# Side chains at the interface of a nanobody and ribose 5-phosphate isomerase B

We start with a 115-residue nanobody, modelled against a helical face of ribose 5-phosphate isomerase B from Enterococcus.

Target sequence: MRLGIGNDHKGYYLKKTIGYYLKEQLYDFIDLGTSNGFEVVDYSACVEDICKKIQHEEIDGGILIGGTGIGMSICANKYQNIRAALVQDVFSAKIAKERYDANILCLGEQVCGEGSARMIIDVWLQTAFQGNQQTVL

Starting nanobody, numbered sequentially along the chain: QVQLVESGGGLVQAGGSLRLSCAASGFTSPIFLTAWYRQAPGKEREWVAAIFTKNGATKYADSVKGRFTISRDNAKNTVYLQMNSLKPEDTAVYYCYVLSDGPYWGQGTQVTVSA

This is the structural model for those sequences.
């Protein structure tokens, strides 16, 4: 599975930690996020970049990291064929994939610890979509 | 009726070892993962270790990696947390967590590590 990671300035440090983790686990991913955590950036640009790369089949899924992740989730879901899930725990991560076939995971650095974020990502990646007419987009 | 029975907590000197057990019964849906969380007084509950049922993959928080080992006995439907080289900062209530058709929490077992 080819992944893209995006962030705004509020999600920079969690993005770095997740990037290191994904590299350690030998996941195929591209970092499309910021290079620092202090320059204020508009999250809509990174959301658009990841969403369009999914639509064009350049990547298979995305991880978007903000302060809370709420704005990124709302923004991403306006894109056609995007199913972005804002999650804060492993149960929500499992449901997001299993029931709704989420192709973008939204996380918040201010609400999610590093260990919890790693577990959330692992659960999301290891969960299979079970097929459901309510989740077809 | 789903039941999670934790055991193995107690008082131990720094550098010592304990083994926690979580016996699961009554599940009608497959168990996806079993994990251990802990909560020290005045702190938020934090994740410690997990084991995925399907492939047996194990994951650990950085604070316990190399010292703790999670394992599963399929015959007993029990998950263990072997805790070695214990430190006073490991003192907490340890909770078993099972993810199946939903989240399930145990009642917790106290681990106290004296200096």
């Amino acid at each position: 599975m080819r992944l893209g990671i995006g962030n705004d300035h509020k999600g920079y440090y969690l993005k770095k930690t997740i990037g290191y983790y994904l590299k350690e686990q030998l996941y195929d991913f591209i970092d499309l996020g910021t290079s620092n955590g202090f320059e204020v950036v508009d999250y809509s640009a990174c959301v658009e970049d990841i969403c369009k790369k999914i639509q064009h089949e350049e990547i298979d899924g995305g991880i978007l990291i903000g302060g809370t992740g709420i704005g990124m989730s709302i923004c991403a879901n306006k894109y056609q064929n995007i199913r972005a899930a804002l999650v804060q725990d492993v149960f929500s991560a499992k449901i997001a994939k299993e029931r709704y076939d989420a192709n973008i995971l939204c996380l918040g650095e201010q609400v999610c610890g590093e260990g919890s974020a790693r577990m959330i990502i692992d659960v999301w990646l290891q969960t299979a979509f079970q097929g459901n007419q309510q989740t077809v987009l | 009726q789903v039941q999670l029975v934790e055991s193995g907590g107690g008082l131990v000197q720094a550098g010592g070892s304990l083994r926690l057990s979580c016996a699961a019964s009554g599940f009608t849906s497959p168990i996806f993962l079993t994990a251990w969380y802990r909560q020290a007084p005045g702190k938020e509950r934090e994740w410690v270790a997990a084991i995925f049922t399907k492939n047996g993959a194990t994951k650990y928080a950085d604070s316990v990696k190399g010292r703790f080992t999670i394992s599963r006995d399929n015959a007993k439907n029990t998950v263990y947390l072997q805790m070695n080289s214990l430190k006073p900062e490991d003192t907490a209530v340890y909770y078993c967590y099972v993810l199946s058709d939903g989240p399930y929490w145990g009642q917790g077992t106290q681990v106290t590590v004296s200096a």

Its CDR3 residues Tyr97, Leu99 and Pro103 cover the target's Val90 and Phe91. Framework Trp47 and CDR2 gather around target Met119, while framework Asp62 forms a salt bridge with target Arg118.

Every structure and outcome here comes from computation, with no experimental measurement. Each step mutates the baseline, the best design so far, and is compared with it.

## F32N, A50M, L99I and G102W

We begin across all three loops. Phe32 contacts the target's Lys94, Val123 and Gln126, Ala50 its Met119, and Leu99 its Val90, Phe91 and Lys94; Gly102 grazes target Phe91. The variant underperforms badly in silico. No reliable pose emerges, so we cannot trace the loss to any one mutation.

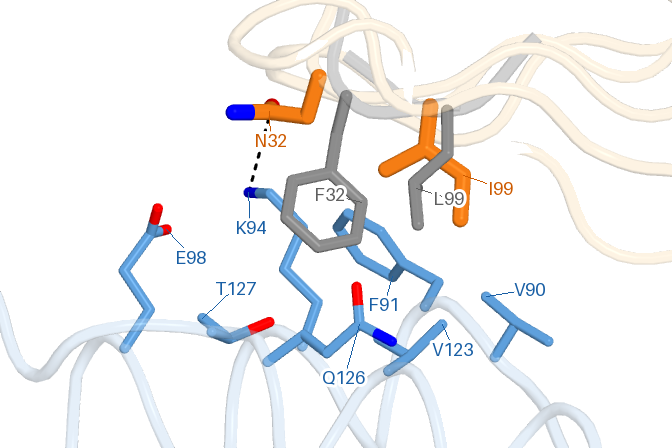
L99I and F32N near target Val90, Phe91, Lys94 and Val123, with old side chains gray, new ones orange and target residues blue. The close-ups each come from a single predicted structure, whose polar contacts are dashed; the discussion ignores those that don't recur across predictions.

## A50N, F52Y, L99I and S100D

Alongside Ala50 and Leu99, this step changes Phe52, which lies on target Met119, Val123 and Gln126, and Ser100, which brushes target Lys94. It scores far below the baseline, again without a trustworthy pose. Adding polar groups beside Met119 may be costly, but L99I, shared with the previous step, is also a suspect.

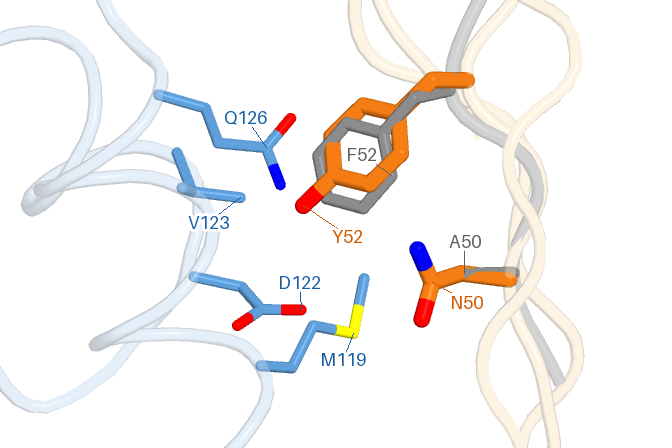
F52Y and A50N beside target Met119, Asp122, Val123 and Gln126.

## F52M

Now Phe52 alone changes, trading its ring on target Met119, Val123 and Gln126 for a flexible chain. The design is predicted to bind more weakly. Met52 only skims target Gln126, and the lost packing may matter in this pose.

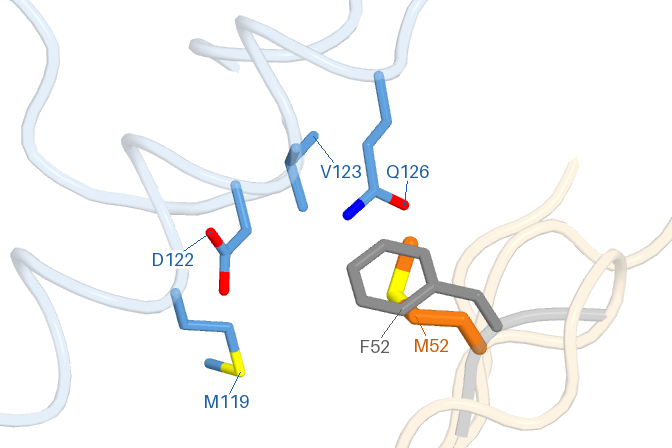
F52M with target Met119, Asp122, Val123 and Gln126.

## K59Y and P103E

In CDR2, Lys59 hydrogen-bonds to target Tyr21 and Gln25 and leans on Met119. In CDR3, Pro103 rests on target Phe91. Together the mutations outperform the baseline in silico, and both are carried forward.

Tyr59 lies against target Arg118, Met119 and Asp122, hydrogen-bonding to the last, while Glu103 keeps the Phe91 contact. The binder also resettles: Leu33 reaches target Val90 and Met119, and Trp47 reaches Ser116, although Ala50 and Phe52 ease off Met119 and the Asp62 salt bridge disappears. Tyrosine plausibly suits a patch that is both greasy and charged, but this step cannot divide the credit.

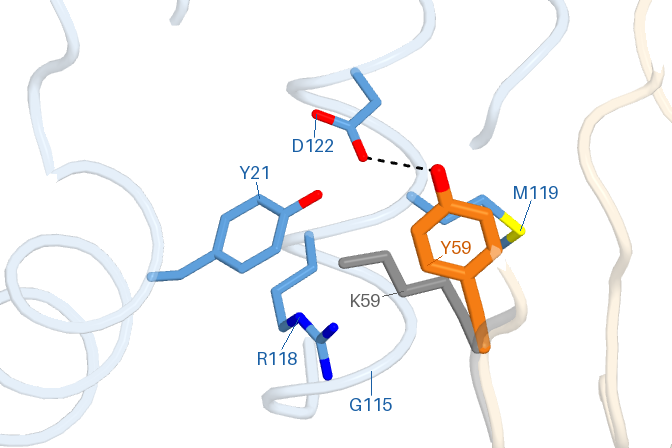
K59Y near target Tyr21, Arg118, Met119 and Asp122, with the old binder laid onto the new pose.

## A50W

Ala50 now has only a glancing contact with target Met119. Tryptophan here is expected to reduce affinity sharply. It does pack against target Arg118, Met119 and Asp122, but Tyr59 loses Arg118, and the recent Leu33–Val90 and Trp47–Ser116 contacts vanish. The large ring seems to displace its neighbors.

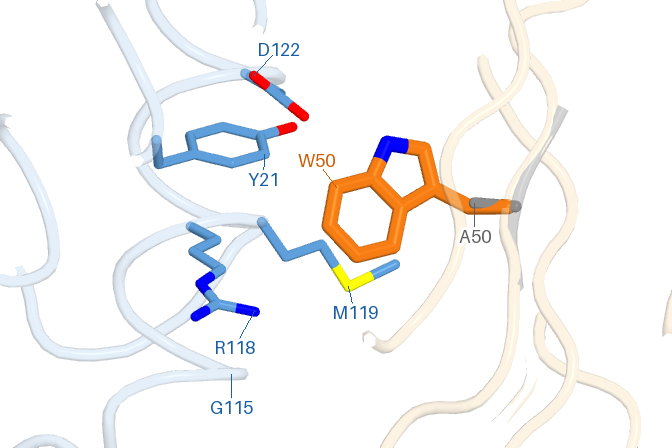
A50W by target Arg118, Met119 and Asp122, with the old binder laid onto the new pose.

## L33K, Y59I, L99Y and S100D

Leu33 spans target Val90 and Met119, Tyr59 bonds to Asp122, Leu99 covers Val90, Phe91 and Lys94, and the Ser100 backbone bonds to Lys94. With all four replaced, the design scores far below the baseline and has no dependable pose. A lysine between hydrophobic residues is one possible cause among several.

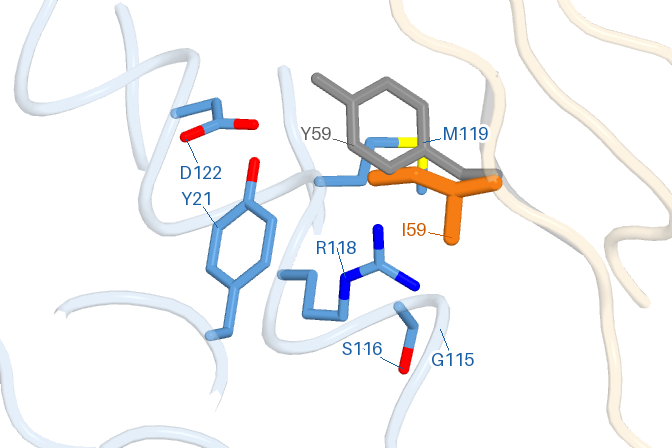
Y59I near target Arg118, Met119 and Asp122, with the variant laid onto the earlier design's pose.

## F32M, F52Y, Y59R and E103D

Here Phe32 meets target Lys94 and Thr127, Phe52 meets Val123 and Gln126, Tyr59 holds Asp122, and Glu103 touches Phe91. The combination is predicted to bind much more weakly. That is despite a salt bridge from Arg59 and a hydrogen bond from Tyr52, both to target Asp122. Position 59 and Leu33 both stop packing on target Met119, suggesting that the polar gains do not repay the lost packing.

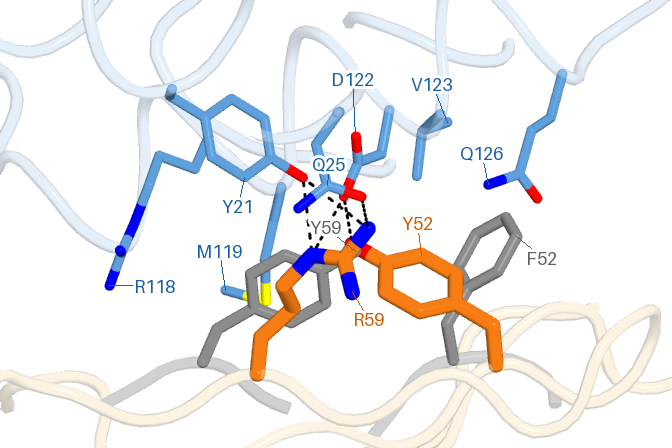
Y59R and F52Y among target Tyr21, Gln25, Met119 and Asp122.

## G56N and Y59K

Gly56 has no lasting target contact, while Tyr59 covers target Arg118, Met119 and Asp122. This pair underperforms heavily in silico. Asn56 stays clear of the target, and Lys59 forms a salt bridge with Asp122 but leaves Arg118 and Met119. Charge again looks a poor substitute for the ring, though losing glycine could also strain the loop.

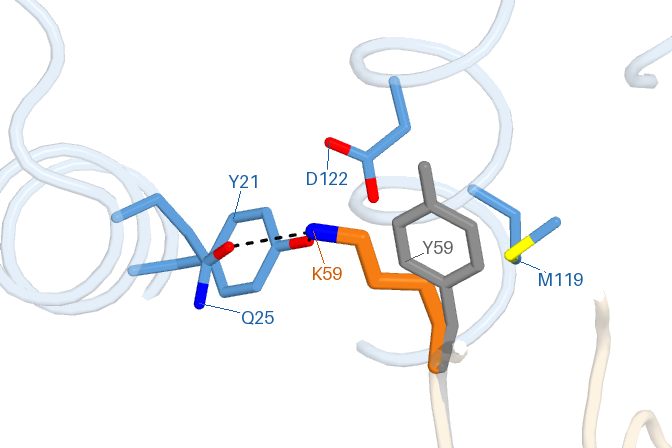
Y59K near target Tyr21, Gln25, Met119 and Asp122, with the old binder laid onto the new pose.

## Y59F

This step removes only the hydroxyl that links Tyr59 to target Asp122. The result scores far below the baseline. Phe59 packs on target Tyr21, Met119 and Asp122, but the hydrogen bond and the Arg118 packing are gone, and Leu33 slips off Met119. The hydroxyl apparently helps fix the ring in place.

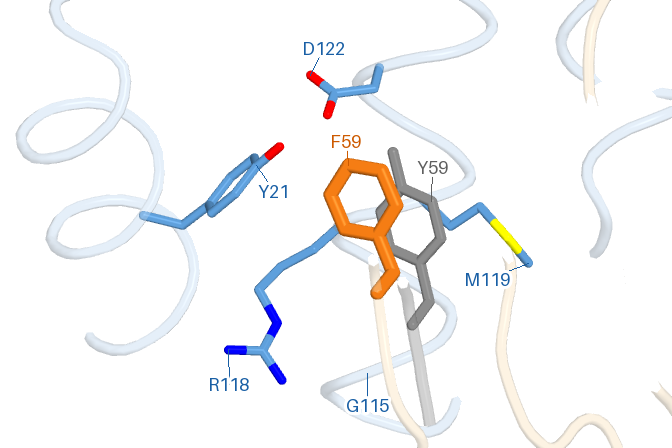
Y59F beside target Tyr21, Arg118, Met119 and Asp122.

## F52L

We return to Phe52, now resting on target Val123 and Gln126. Leucine is expected to enhance affinity, and it joins the baseline. Leu52 makes only light contact with target Asp122, Val123 and Gln126, so the contacts do not explain the gain. Methionine also touched lightly and lost ground, although that was before Tyr59 and Glu103 arrived.

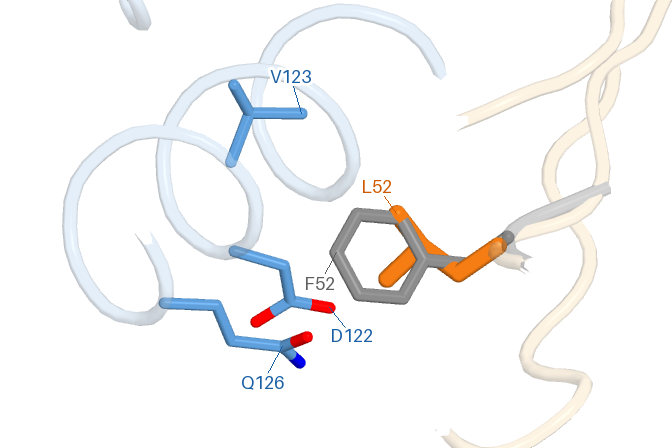
F52L facing target Asp122, Val123 and Gln126.

## L33W, N55L, S100W and E103I

Leu33 sits on target Val90 and Met119, Asn55 brushes Gln126, the Ser100 backbone bonds to Lys94, and Glu103 lies on Phe91. The mutant is predicted to bind far more weakly. The new residues keep or extend those contacts, yet Trp47 loses target Gly115 and Ser116, and Tyr97 loses Val90. The added bulk may lift the binder away elsewhere.

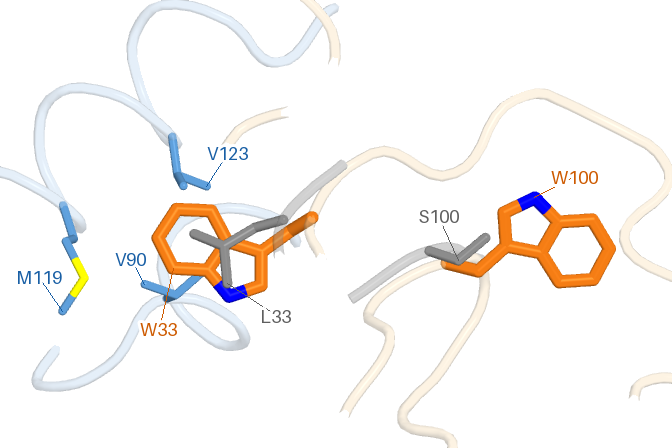
L33W and S100W, with target Val90, Met119 and Val123.

## P30E, F32I, S100G and G102S

In CDR1, Pro30 is free of the target, and Phe32 packs on target Lys94, Val123 and Gln126. In CDR3, the Ser100 backbone bonds to Lys94, and Gly102 skims Phe91. This set scores above the baseline, and all four mutations are kept.

Ile32 retains only Lys94, Gly100 just grazes it, and neither Glu30 nor Ser102 makes steady contact. An unfavorable approach between binder Lys65 and target Arg118 disappears, which may help, but no single mutation can be credited.

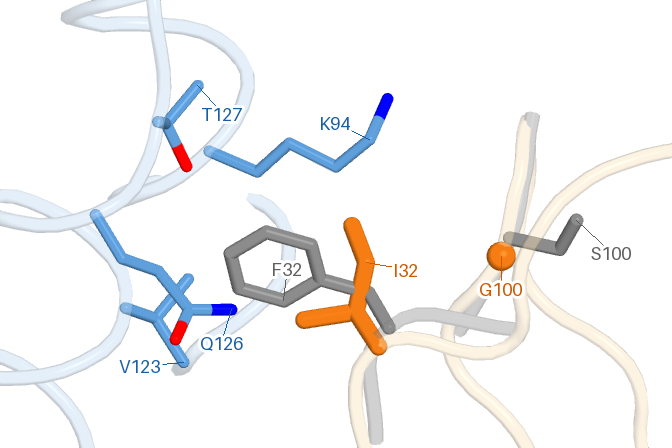
F32I and S100G near target Lys94, Val123, Gln126 and Thr127.

## I32Y and Y59V

Ile32 touches target Lys94, and Tyr59 still bonds to target Asp122. These mutations are expected to reduce affinity greatly. Tyr32 adds target Thr127, while Val59 packs on Gly115, Arg118 and Met119 without reaching Asp122. Given Y59F, that missing bond is the likelier cause.

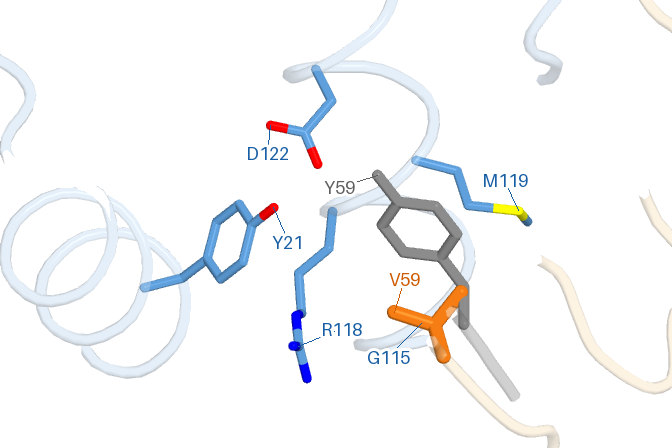
Y59V by target Gly115, Arg118, Met119 and Asp122.

## L52G and D101Q

Leu52 lightly touches target Asp122, Val123 and Gln126, and the Asp101 backbone hydrogen-bonds to target Lys94. The variant scores about level with the baseline, which stays. Gly52 has no steady contact, and Gln101 preserves the bond, as a backbone interaction allows. Neither side chain seems essential here, unless their effects cancel.

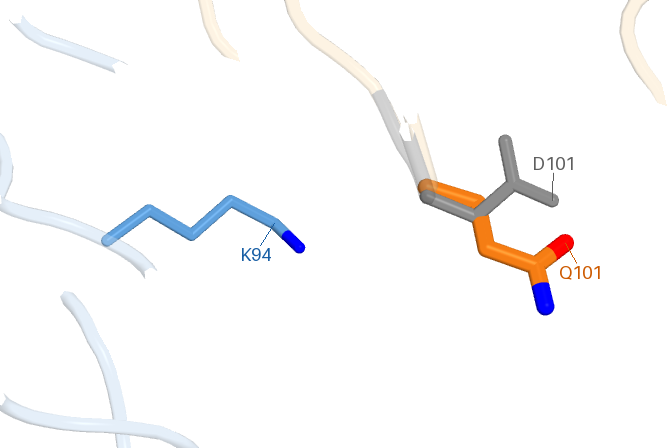
D101Q next to target Lys94.

## Y59N

Next, a short polar side chain replaces the Tyr59 ring on target Arg118, Met119 and Asp122. It underperforms by a wide margin in silico. Asn59 packs on target Gly115, Arg118 and Met119 and hydrogen-bonds to Arg118, but misses Asp122. It seems that not just any hydrogen bond will do.

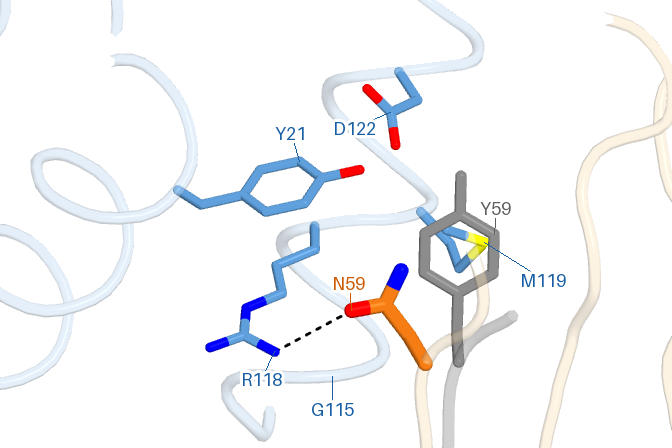
Y59N among target Gly115, Arg118, Met119 and Asp122.

## S102A

Ser102, in CDR3, has no regular partner on the target. With alanine, predicted affinity is essentially unchanged, and we keep serine. Ala102 is equally uninvolved, so the hydroxyl probably contributes little.

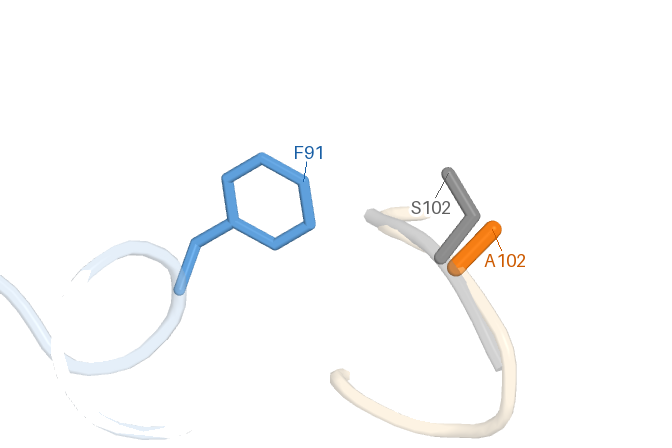
S102A in the vicinity of target Phe91.

## T58R

Thr58, in CDR2, just brushes target Arg118. Arginine performs much like the baseline in silico and is not adopted. Its contact is equally faint, perhaps leaving the two positive charges too far apart to matter.

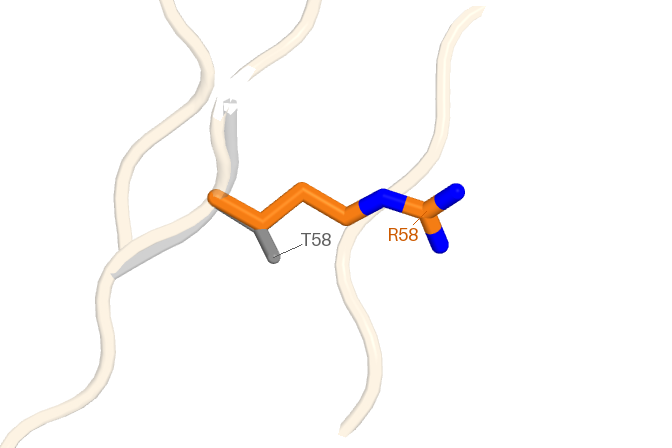
T58R, with no target residue close enough to be drawn.

## The resulting design and the target's preferences

The best design carries P30E, F32I, F52L, K59Y, S100G, G102S and P103E. It has a confidently modelled interface and is predicted to bind far more tightly than the start.

Final nanobody: QVQLVESGGGLVQAGGSLRLSCAASGFTSEIILTAWYRQAPGKEREWVAAILTKNGATYYADSVKGRFTISRDNAKNTVYLQMNSLKPEDTAVYYCYVLGDSEYWGQGTQVTVSA

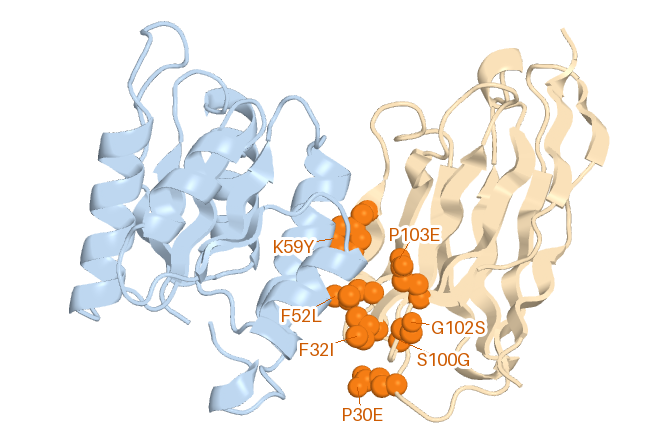
The whole final complex, target pale blue and binder pale orange, with side chains that differ from the start as orange spheres.

Most clearly, the predictions favor tyrosine at binder position 59, with its ring on target Arg118 and Met119 and its hydroxyl bonded to Asp122. Every variant that replaces it falls far behind, including the single mutations to phenylalanine and asparagine.

Around it, they favor hydrophobic packing: Trp47 on target Gly115, Ser116 and Met119, Leu33 between Val90 and Met119, and Tyr97 and Leu99 on the Val90 patch, though none of these is tested alone. Ile32 and the backbone at 101 meet target Lys94, and Glu103 rests on Phe91. Leucine is preferred to phenylalanine at 52, while 58 and 102 tolerate the changes tried.

The predictions argue against a large ring at 50, against trading Tyr59 for a salt bridge, and against adding bulk that costs the neighboring contacts around target Val90 and Met119.